# Side-chain recognition between a nanobody and a PilZ domain-containing protein

The target was a PilZ domain-containing protein from an unclassified member of Candidatus Omnitrophota, and the binder was a nanobody of 126 residues.

Target sequence: MSEKRKFMRFDVAVEVEYMVPGNSAPIEGISVTRNLSREGMQITVNSKLVPGTELEIKLRIPEDVAPVYAKGDLVWVEKSEVKTESASGIKFTQMSPFDRNRILDHVYKEWVEQQIGQNTNAPRNK

Starting design: QVQLQESGGGLVQAGGSLRLSCAASERTFSTAPMGWFRQGPGKEREFAAAINWNSGSTYYADSVKGRFTISRDNDKNTVYLQMNSLKPDDTAVYYCAASKSILLRRFVSPENIDYWGQGTQVTVSS

Structure prediction before any mutation:
Amino acid sequence: MSEKRKFMRFDVAVEVEYMVPGNSAPIEGISVTRNLSREGMQITVNSKLVPGTELEIKLRIPEDVAPVYAKGDLVWVEKSEVKTESASGIKFTQMSPFDRNRILDHVYKEWVEQQIGQNTNAPRNK
Amino acid sequence: QVQLQESGGGLVQAGGSLRLSCAASERTFSTAPMGWFRQGPGKEREFAAAINWNSGSTYYADSVKGRFTISRDNDKNTVYLQMNSLKPDDTAVYYCAASKSILLRRFVSPENIDYWGQGTQVTVSS
């Protein structure tokens, strides 16, 4: 496996569920990744969330039967006084190496397919 | 596919207690919630309680909050509903339920439930 592929980040849309664990009224939602790598993702989240919040995460890779389950930390949230949802960066903190490779394989596959379809854009590193 | 089997129903006097159990057929759960719905005579099936399997976060309908406690036993793939201070209005068929979504607040709607048990009757006499 190429070392370069281990760090690939690409504009890939994957359906995401996120939840902040709690005893009474958890903050949760559905989002789609703006970009994705084996280390993290950018999604929109509830604007009330603040950096440092721990999340439970479910990612649905389209070609896979089983979803990816993970925990992550909210690293940054774009401020907005008027939006109920804000762009955010999430770092995966608990995810098996197998599942990290599933994400990497999907990201690489999408990048390759874009190259074949006449677009030569290189994958982004974050 | 998950199969759910309820037990523990029966006849109890008002003010009494009952403990329901729901065994799931598979040892590996997603991080998705499991819980209980109930359907009283002439009523729609309604949410009672849910628990997120991984985090242990719980959510209760207002009508049972403080009287019912949901819990889990990972070793037995089993969820329990401890029902205290029972009232005649608690008379219903109680259904175990499970969802593929990790979102606890979405669990309250029957249409979001992926797996149902066959139900167990609870009758509370005055």

Every structure and outcome described here was computed, and none was measured. Residues are numbered sequentially along each chain, without an antibody numbering scheme.

The starting design relied mainly on CDR3, which lay against the target's strands. Binder K100, I102, L104 and R105 made backbone hydrogen bonds with target K58, E17 and E28, while binder I102 and L103 each packed against several strand residues. CDR1 rested on target Y69, and CDR2 reached the target loop around P21.

## N54Y and K100E

In CDR2, N54 only grazed target E56 and K71. In CDR3, K100 made a backbone hydrogen bond to target K58. With both replaced, the mutant was predicted to bind far more strongly than the starting design, and it became the best design so far.

Y54 packed against target K71 and Q94 and hydrogen-bonded to the latter. E100 lay on target P67 and made a backbone hydrogen bond to target Y69. The ring plausibly covered surface that asparagine could not, while the charge reversal may have relieved repulsion near target K58. Neither substitution was tested alone.

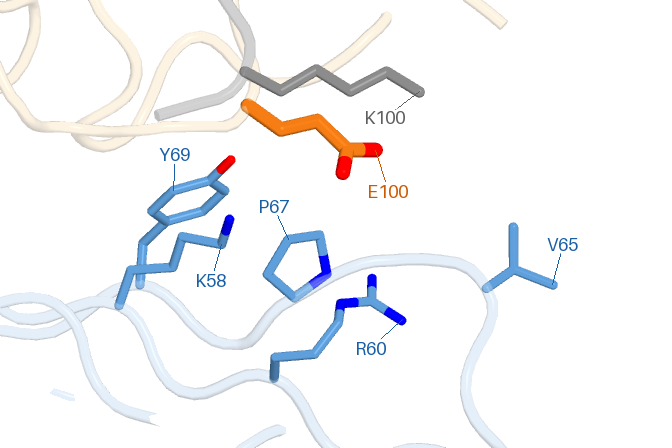
K100E beside target K58, R60, P67 and Y69, with the old side chain in gray, the new one in orange and target residues in blue. These views use one predicted model apiece and draw its polar contacts as dashes; the description keeps to bonds found in a majority of the models.

## T31I and L104F

Binder T31, in CDR1, rested against target Y69. L104, in CDR3, packed on target P26 and made a backbone hydrogen bond to target E28. The prediction classed this mutant as affinity-preserving, and the best design so far was unchanged.

F104 kept both of leucine's contacts, whereas I31 only brushed target Y69. Binder Y54 shifted some of its packing from target Q94 to Y69. Contacts seem to have been exchanged with little net gain.

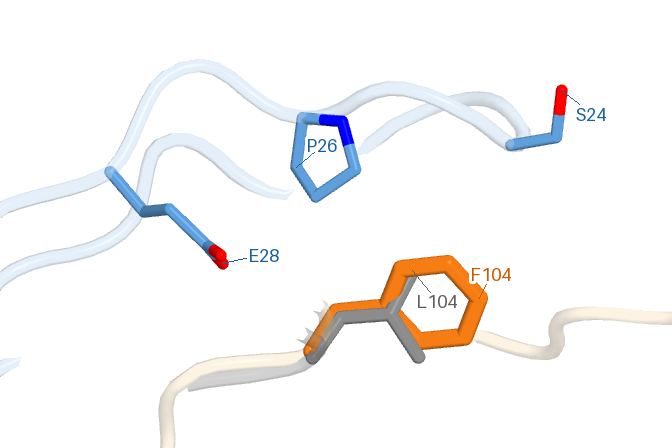
L104F beside target S24, P26 and E28.

## T31I, E100T, I102L and N112F

Binder T31 touched target Y69, and E100 touched target P67 and Y69. I102 sat among target E17, Y18, E56, I57, K58 and Y69, while N112, later in CDR3, had no steady contact. Against the target, the mutant was predicted to perform worse than the best design so far, and it was set aside.

T100 lost the packing on target P67, and L102 lost that on target Y18. I31 made only a glancing contact and F112 no lasting one. The poorer fit of CDR3 may have outweighed gains elsewhere, including a salt bridge from binder R106 to target E17.

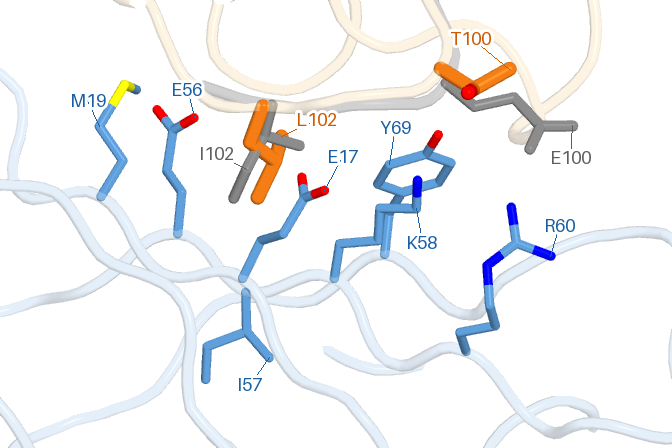
I102L and E100T among target E17, E56, I57, K58, R60 and Y69.

## A32P, N52M, I102F and V108I

A32 in CDR1 lay against target Y69, and N52 in CDR2 skimmed target M19 and E56. In CDR3, I102 occupied its site between target E17 and Y69, and V108 had no steady partner. The prediction marked this mutant as probably a far worse binder, and it was not kept.

M52 gained packing on target M19, but P32 scarcely reached target Y69, and binder E100 left target P67. F102 touched the same residues as isoleucine had. The contacts hardly explain so large a loss, although a crowded ring or a proline-constrained backbone could have contributed.

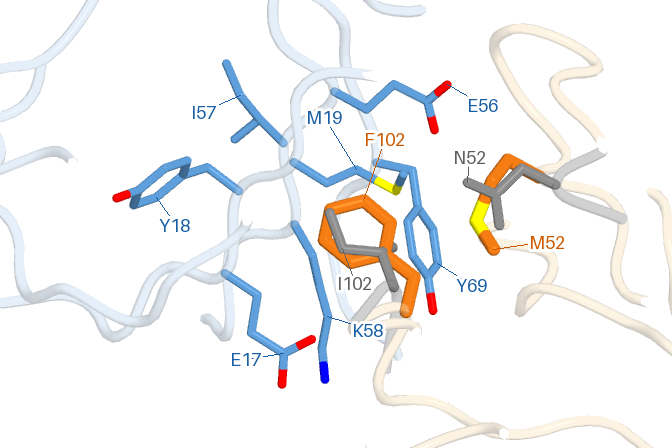
I102F and N52M among target E17, Y18, M19, E56, K58 and Y69.

## F29S, T31I, A32G and L104F

In CDR1, F29 had no steady contact, while T31 and A32 both packed against target Y69. Binder L104 lay by target P26 and E28. Predicted affinity increased relative to the best design so far, and all four substitutions were carried forward.

Binder G32 and S30 now made backbone hydrogen bonds to target Y69, and binder Y54 packed against it as well. S29 and I31 touched the target only lightly, and F104 preserved leucine's contacts. Since T31I and L104F had been neutral together, F29S, A32G or their interplay with that pair probably mattered. Smaller side chains may have let the CDR1 backbone approach the target strand.

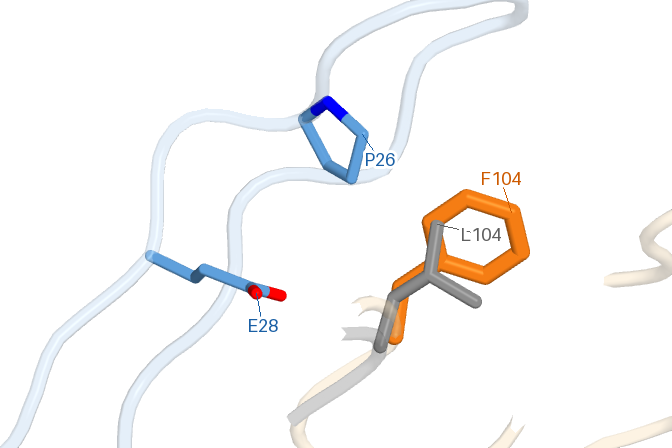
L104F beside target P26 and E28.

## S55G, I102F, F104G and P110Q

S55 in CDR2 packed against target E56 and hydrogen-bonded to it. In CDR3, I102 filled its site on the strands, F104 covered target P26, and P110 had no steady contact. The mutant was predicted to bind far less strongly than the best design so far and was discarded.

No reliable pose emerged, so new contacts could not be assigned. The glycines removed two contacting side chains and may have loosened their loops. I102F had again accompanied a large loss, though never on its own.

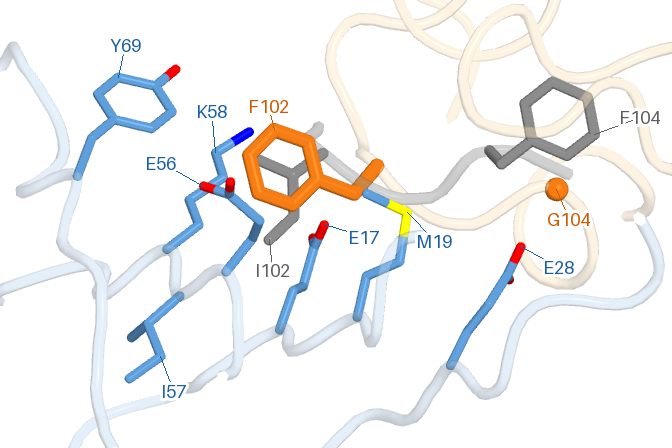
I102F and F104G with target E17, M19, E28, E56, K58 and Y69.

## Y54L, Y59W, E100D and S101G

In CDR2, Y54 spanned target Y69, A70 and K71, and Y59 touched target M19. Binder E100 by now packed on target K58 and P67 and formed salt bridges with target K58 and R60, while S101 hydrogen-bonded to target E17. The prediction classed the mutant as strongly affinity-lowering, and it was dropped.

L54 barely reached target K71, and G101 lost the hydrogen bond. D100 kept both salt bridges but lost glutamate's packing. W59 added a contact with target P26, which apparently could not make up for three shortened side chains.

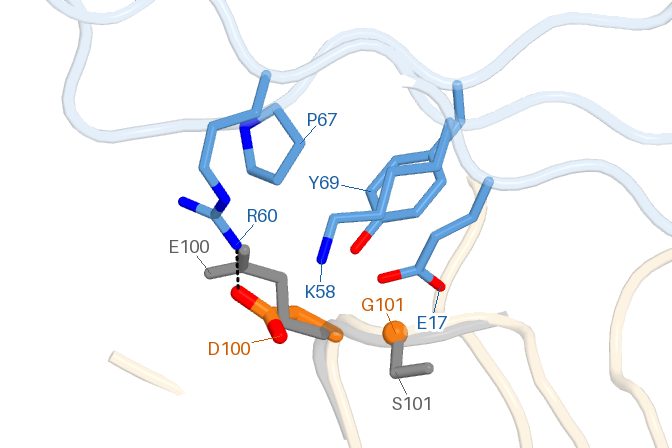
E100D and S101G beside target E17, K58, R60, P67 and Y69.

## N52D, S55K, S57R and L103Y

The CDR2 residues N52, S55 and S57 all hydrogen-bonded to target E56, and L103 in CDR3 packed against target E17, E28 and I30. In the prediction, this mutant performed far worse than the best design so far and was rejected.

Its placement on the target was uncertain. Aspartate at position 52 might repel target E56, and lysine and arginine, despite their complementary charge, may have been too long to replace the serines. The bulk of Y103 was another possible cause.

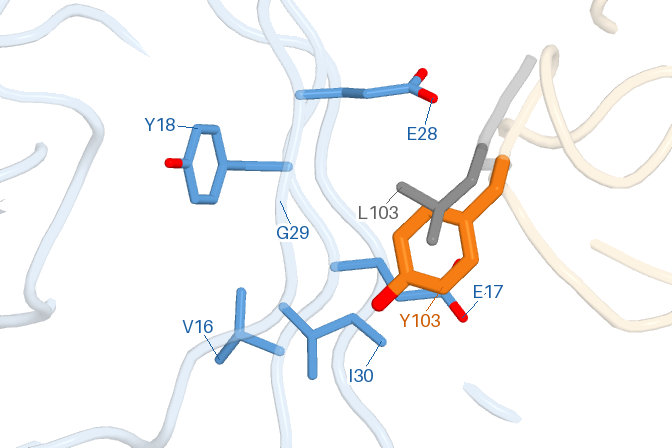
L103Y, laid onto the earlier design's pose, among target E17, Y18, E28, G29 and I30.

## I31F and G32R

Binder I31 brushed target Y69, to which G32 made a backbone hydrogen bond. The computed verdict was that the mutant probably bound far worse, and neither substitution was retained.

F31 packed against target E56, Y69, A70 and K71, and R32 against target Y69. However, the backbone hydrogen bonds from binder positions 30 and 32 disappeared, as did the packing of binder Y54 on target Y69. The larger side chains seem to have gained contact at the expense of a close backbone fit.

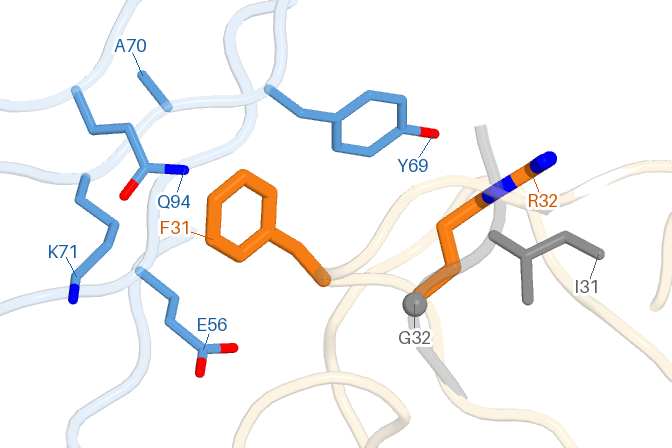
I31F and G32R near target E56, Y69, A70 and K71, with the old binder laid onto the new pose.

## Y54E and L103Q

Binder Y54 lay across target Y69 to K71, and L103 against target E17, E28 and I30. Predicted affinity fell sharply relative to the best design so far, which stayed in place.

The mutant could not be positioned with confidence. Both substitutions put strongly polar groups where largely nonpolar surfaces had packed. Such groups are costly to strip of water, which may explain the loss.

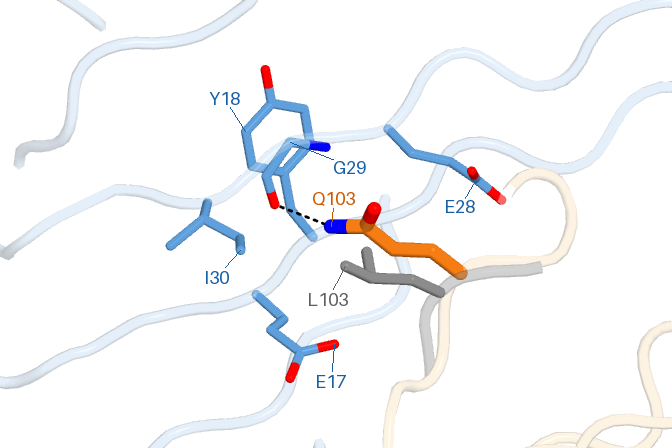
L103Q among target E17, Y18, E28, G29 and I30.

## S101V and R105H

Binder S101 hydrogen-bonded to target E17. R105 held target E28 through packing, a backbone hydrogen bond and a salt bridge. The mutant was predicted to bind less strongly than the best design so far and was not adopted.

V101, lacking a hydroxyl, only grazed target E17 and K58. H105 stayed on target E28, with a hydrogen bond in place of the salt bridge. Weaker pairing with either glutamate could account for the result.

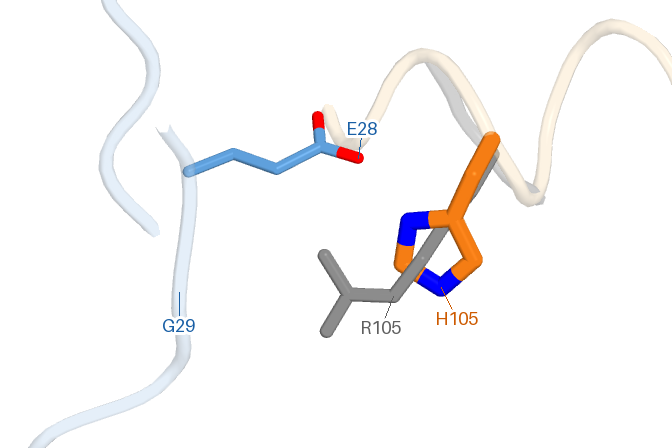
R105H beside target E28 and G29.

## P33A and V108E

Neither P33 in CDR1 nor V108 in CDR3 was in steady contact with the target. The prediction classed the mutant as affinity-enhancing, and it became the best design so far.

The new residues had no steady contacts either, so direct interactions do not explain the gain. Elsewhere, binder S57, Y59 and F104 gained packing on target P21, P26 and M19, respectively. Binder I102 lost touch with target Y18, and R105 lost its salt bridge. One or both substitutions may have let the loops settle differently.

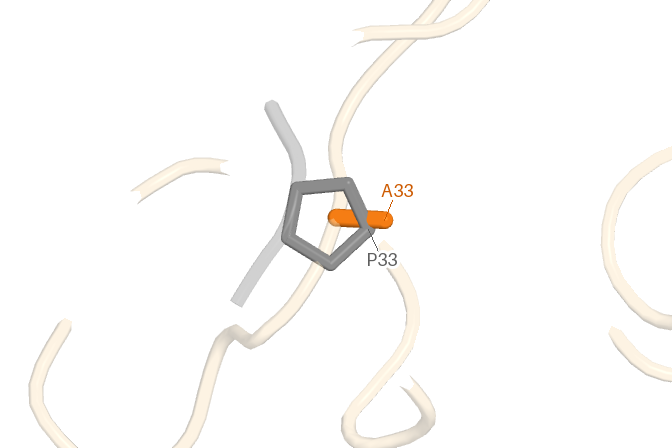
P33A, with no target residue close enough to be drawn.

## S29D, S57R, S101Y and F104A

Binder S29 skimmed target A66, P67 and Y69, and S57 touched target P21 and E56. S101 hydrogen-bonded to target E17, and F104 covered target M19 and P26. The prediction pointed to a far worse binder, and the mutant was set aside.

There was no dependable pose to inspect. Large residues had replaced two hydrogen-bonding serines, and alanine had removed a packing ring, so crowding and lost contact were both plausible.

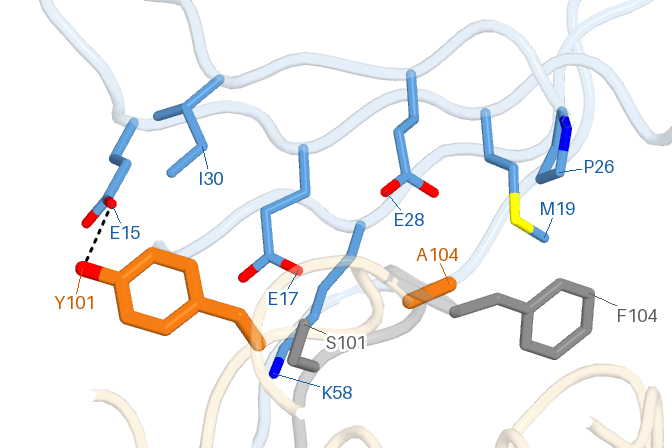
S101Y and F104A with target E17, M19, P26, E28 and K58.

## G32P, E100T, R105K and E108T

Binder G32 bonded to target Y69, and E100 paired with target K58 and R60 while packing on target P67. R105 lay against target E28, and E108 had no steady partner. The mutant's predicted performance was worse than that of the best design so far, and it was not kept.

P32, which has no amide hydrogen, packed on target Y69 without the backbone bond, and binder S30 lost its bond too. T100 made backbone hydrogen bonds but no salt bridges. K105 preserved arginine's contacts and T108 found none, making positions 32 and 100 the likelier causes.

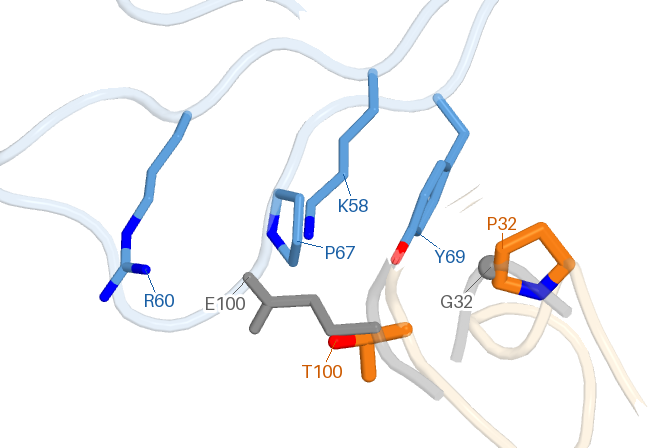
E100T and G32P beside target K58, R60, P67 and Y69.

## I31E and Y59R

Binder I31 lightly touched target Y69, and Y59 packed against target P26. Computed affinity decreased relative to the best design so far, and the pair was dropped.

E31 remained marginal, while R59 scarcely reached target P26. Binder N52 and S55 lost their hydrogen bonds to target E56, although binder R106 gained a salt bridge with target E15. Aromatic rings pack well on proline, and losing this one may have unsettled CDR2.

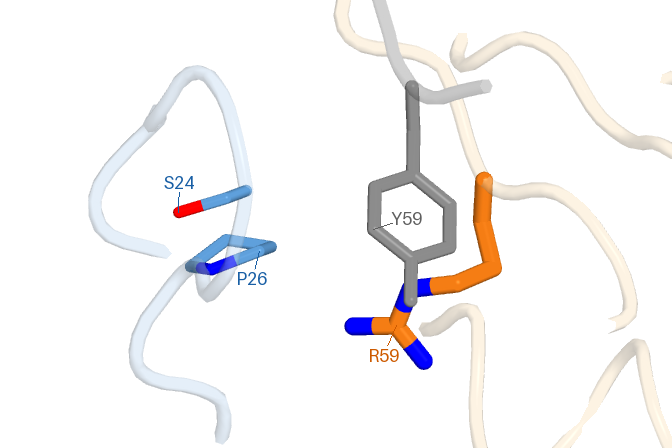
Y59R beside target S24 and P26.

## S101N and I102T

Binder S101 hydrogen-bonded to target E17, and I102 packed among target E17, E56, I57, K58 and Y69. The mutant was predicted to bind far less strongly than the best design so far and was discarded.

No trustworthy pose was obtained. Threonine is branched like isoleucine but smaller and polar, so it probably filled the site poorly. Asparagine may also have been unable to reproduce serine's short hydrogen-bonding reach.

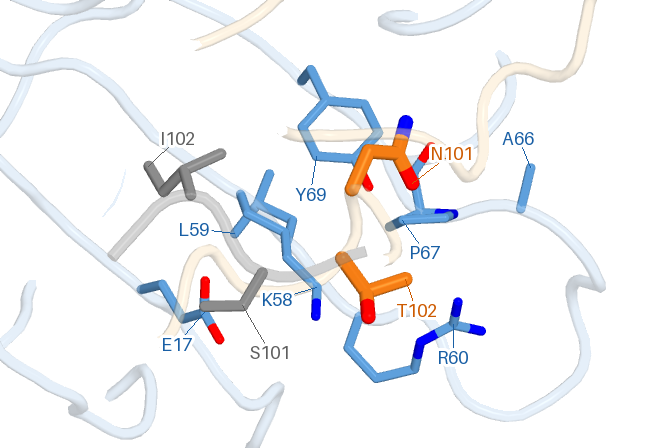
I102T and S101N, laid onto the earlier design's pose, near target E17, K58, R60, P67 and Y69.

## The resulting design

The best design overall carried F29S, T31I, A32G, P33A, N54Y, K100E, L104F and V108E. It was predicted to bind far better than the starting design, and its interface was modelled with confidence.

Final sequence: QVQLQESGGGLVQAGGSLRLSCAASERTSSIGAMGWFRQGPGKEREFAAAINWYSGSTYYADSVKGRFTISRDNDKNTVYLQMNSLKPDDTAVYYCAASESILFRRFESPENIDYWGQGTQVTVSS

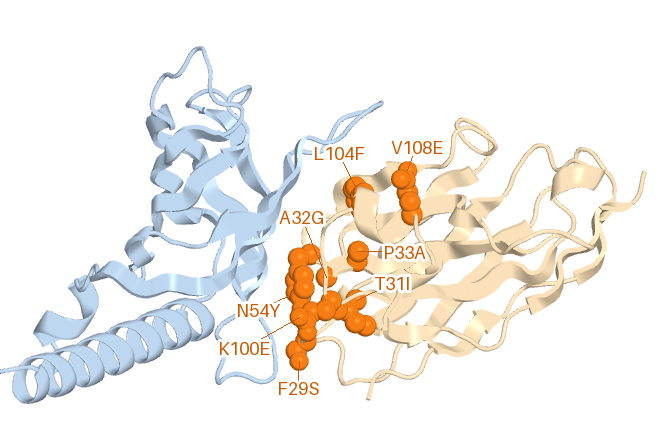
The whole final complex, with the target in pale blue, the binder in pale orange and the side chains that differ from the start as orange spheres.

## What the target asks of a binder

Because substitutions always came in groups, preferences at single positions remain inferences. The predictions favored an interface centered on binder residues 100 to 105. Glutamate at 100 had the charge to pair with target K58 and R60 and the length to pack on target P67. Serine at 101 suited target E17. Isoleucine at 102, leucine at 103 and phenylalanine or leucine at 104 supplied nonpolar packing, and arginine at 105 lay along target E28.

Around this core, the predictions favored a CDR1 backbone close to target Y69, with glycine at 32 and small residues at 29 and 33. In CDR2 they favored tyrosines at 54 and 59, with short, neutral hydrogen-bond donors at 52, 55 and 57 facing target E56.

They disfavored mutants with bulk or proline at binder position 32, long charged replacements for the CDR2 serines, polar residues at 102 or 103, or a truncated side chain at 104. Every mutant that replaced binder S101 or I102 lost predicted affinity. Added contacts were a poor guide when they displaced backbone hydrogen bonds, whereas changes outside the contact surface could improve the modelled fit.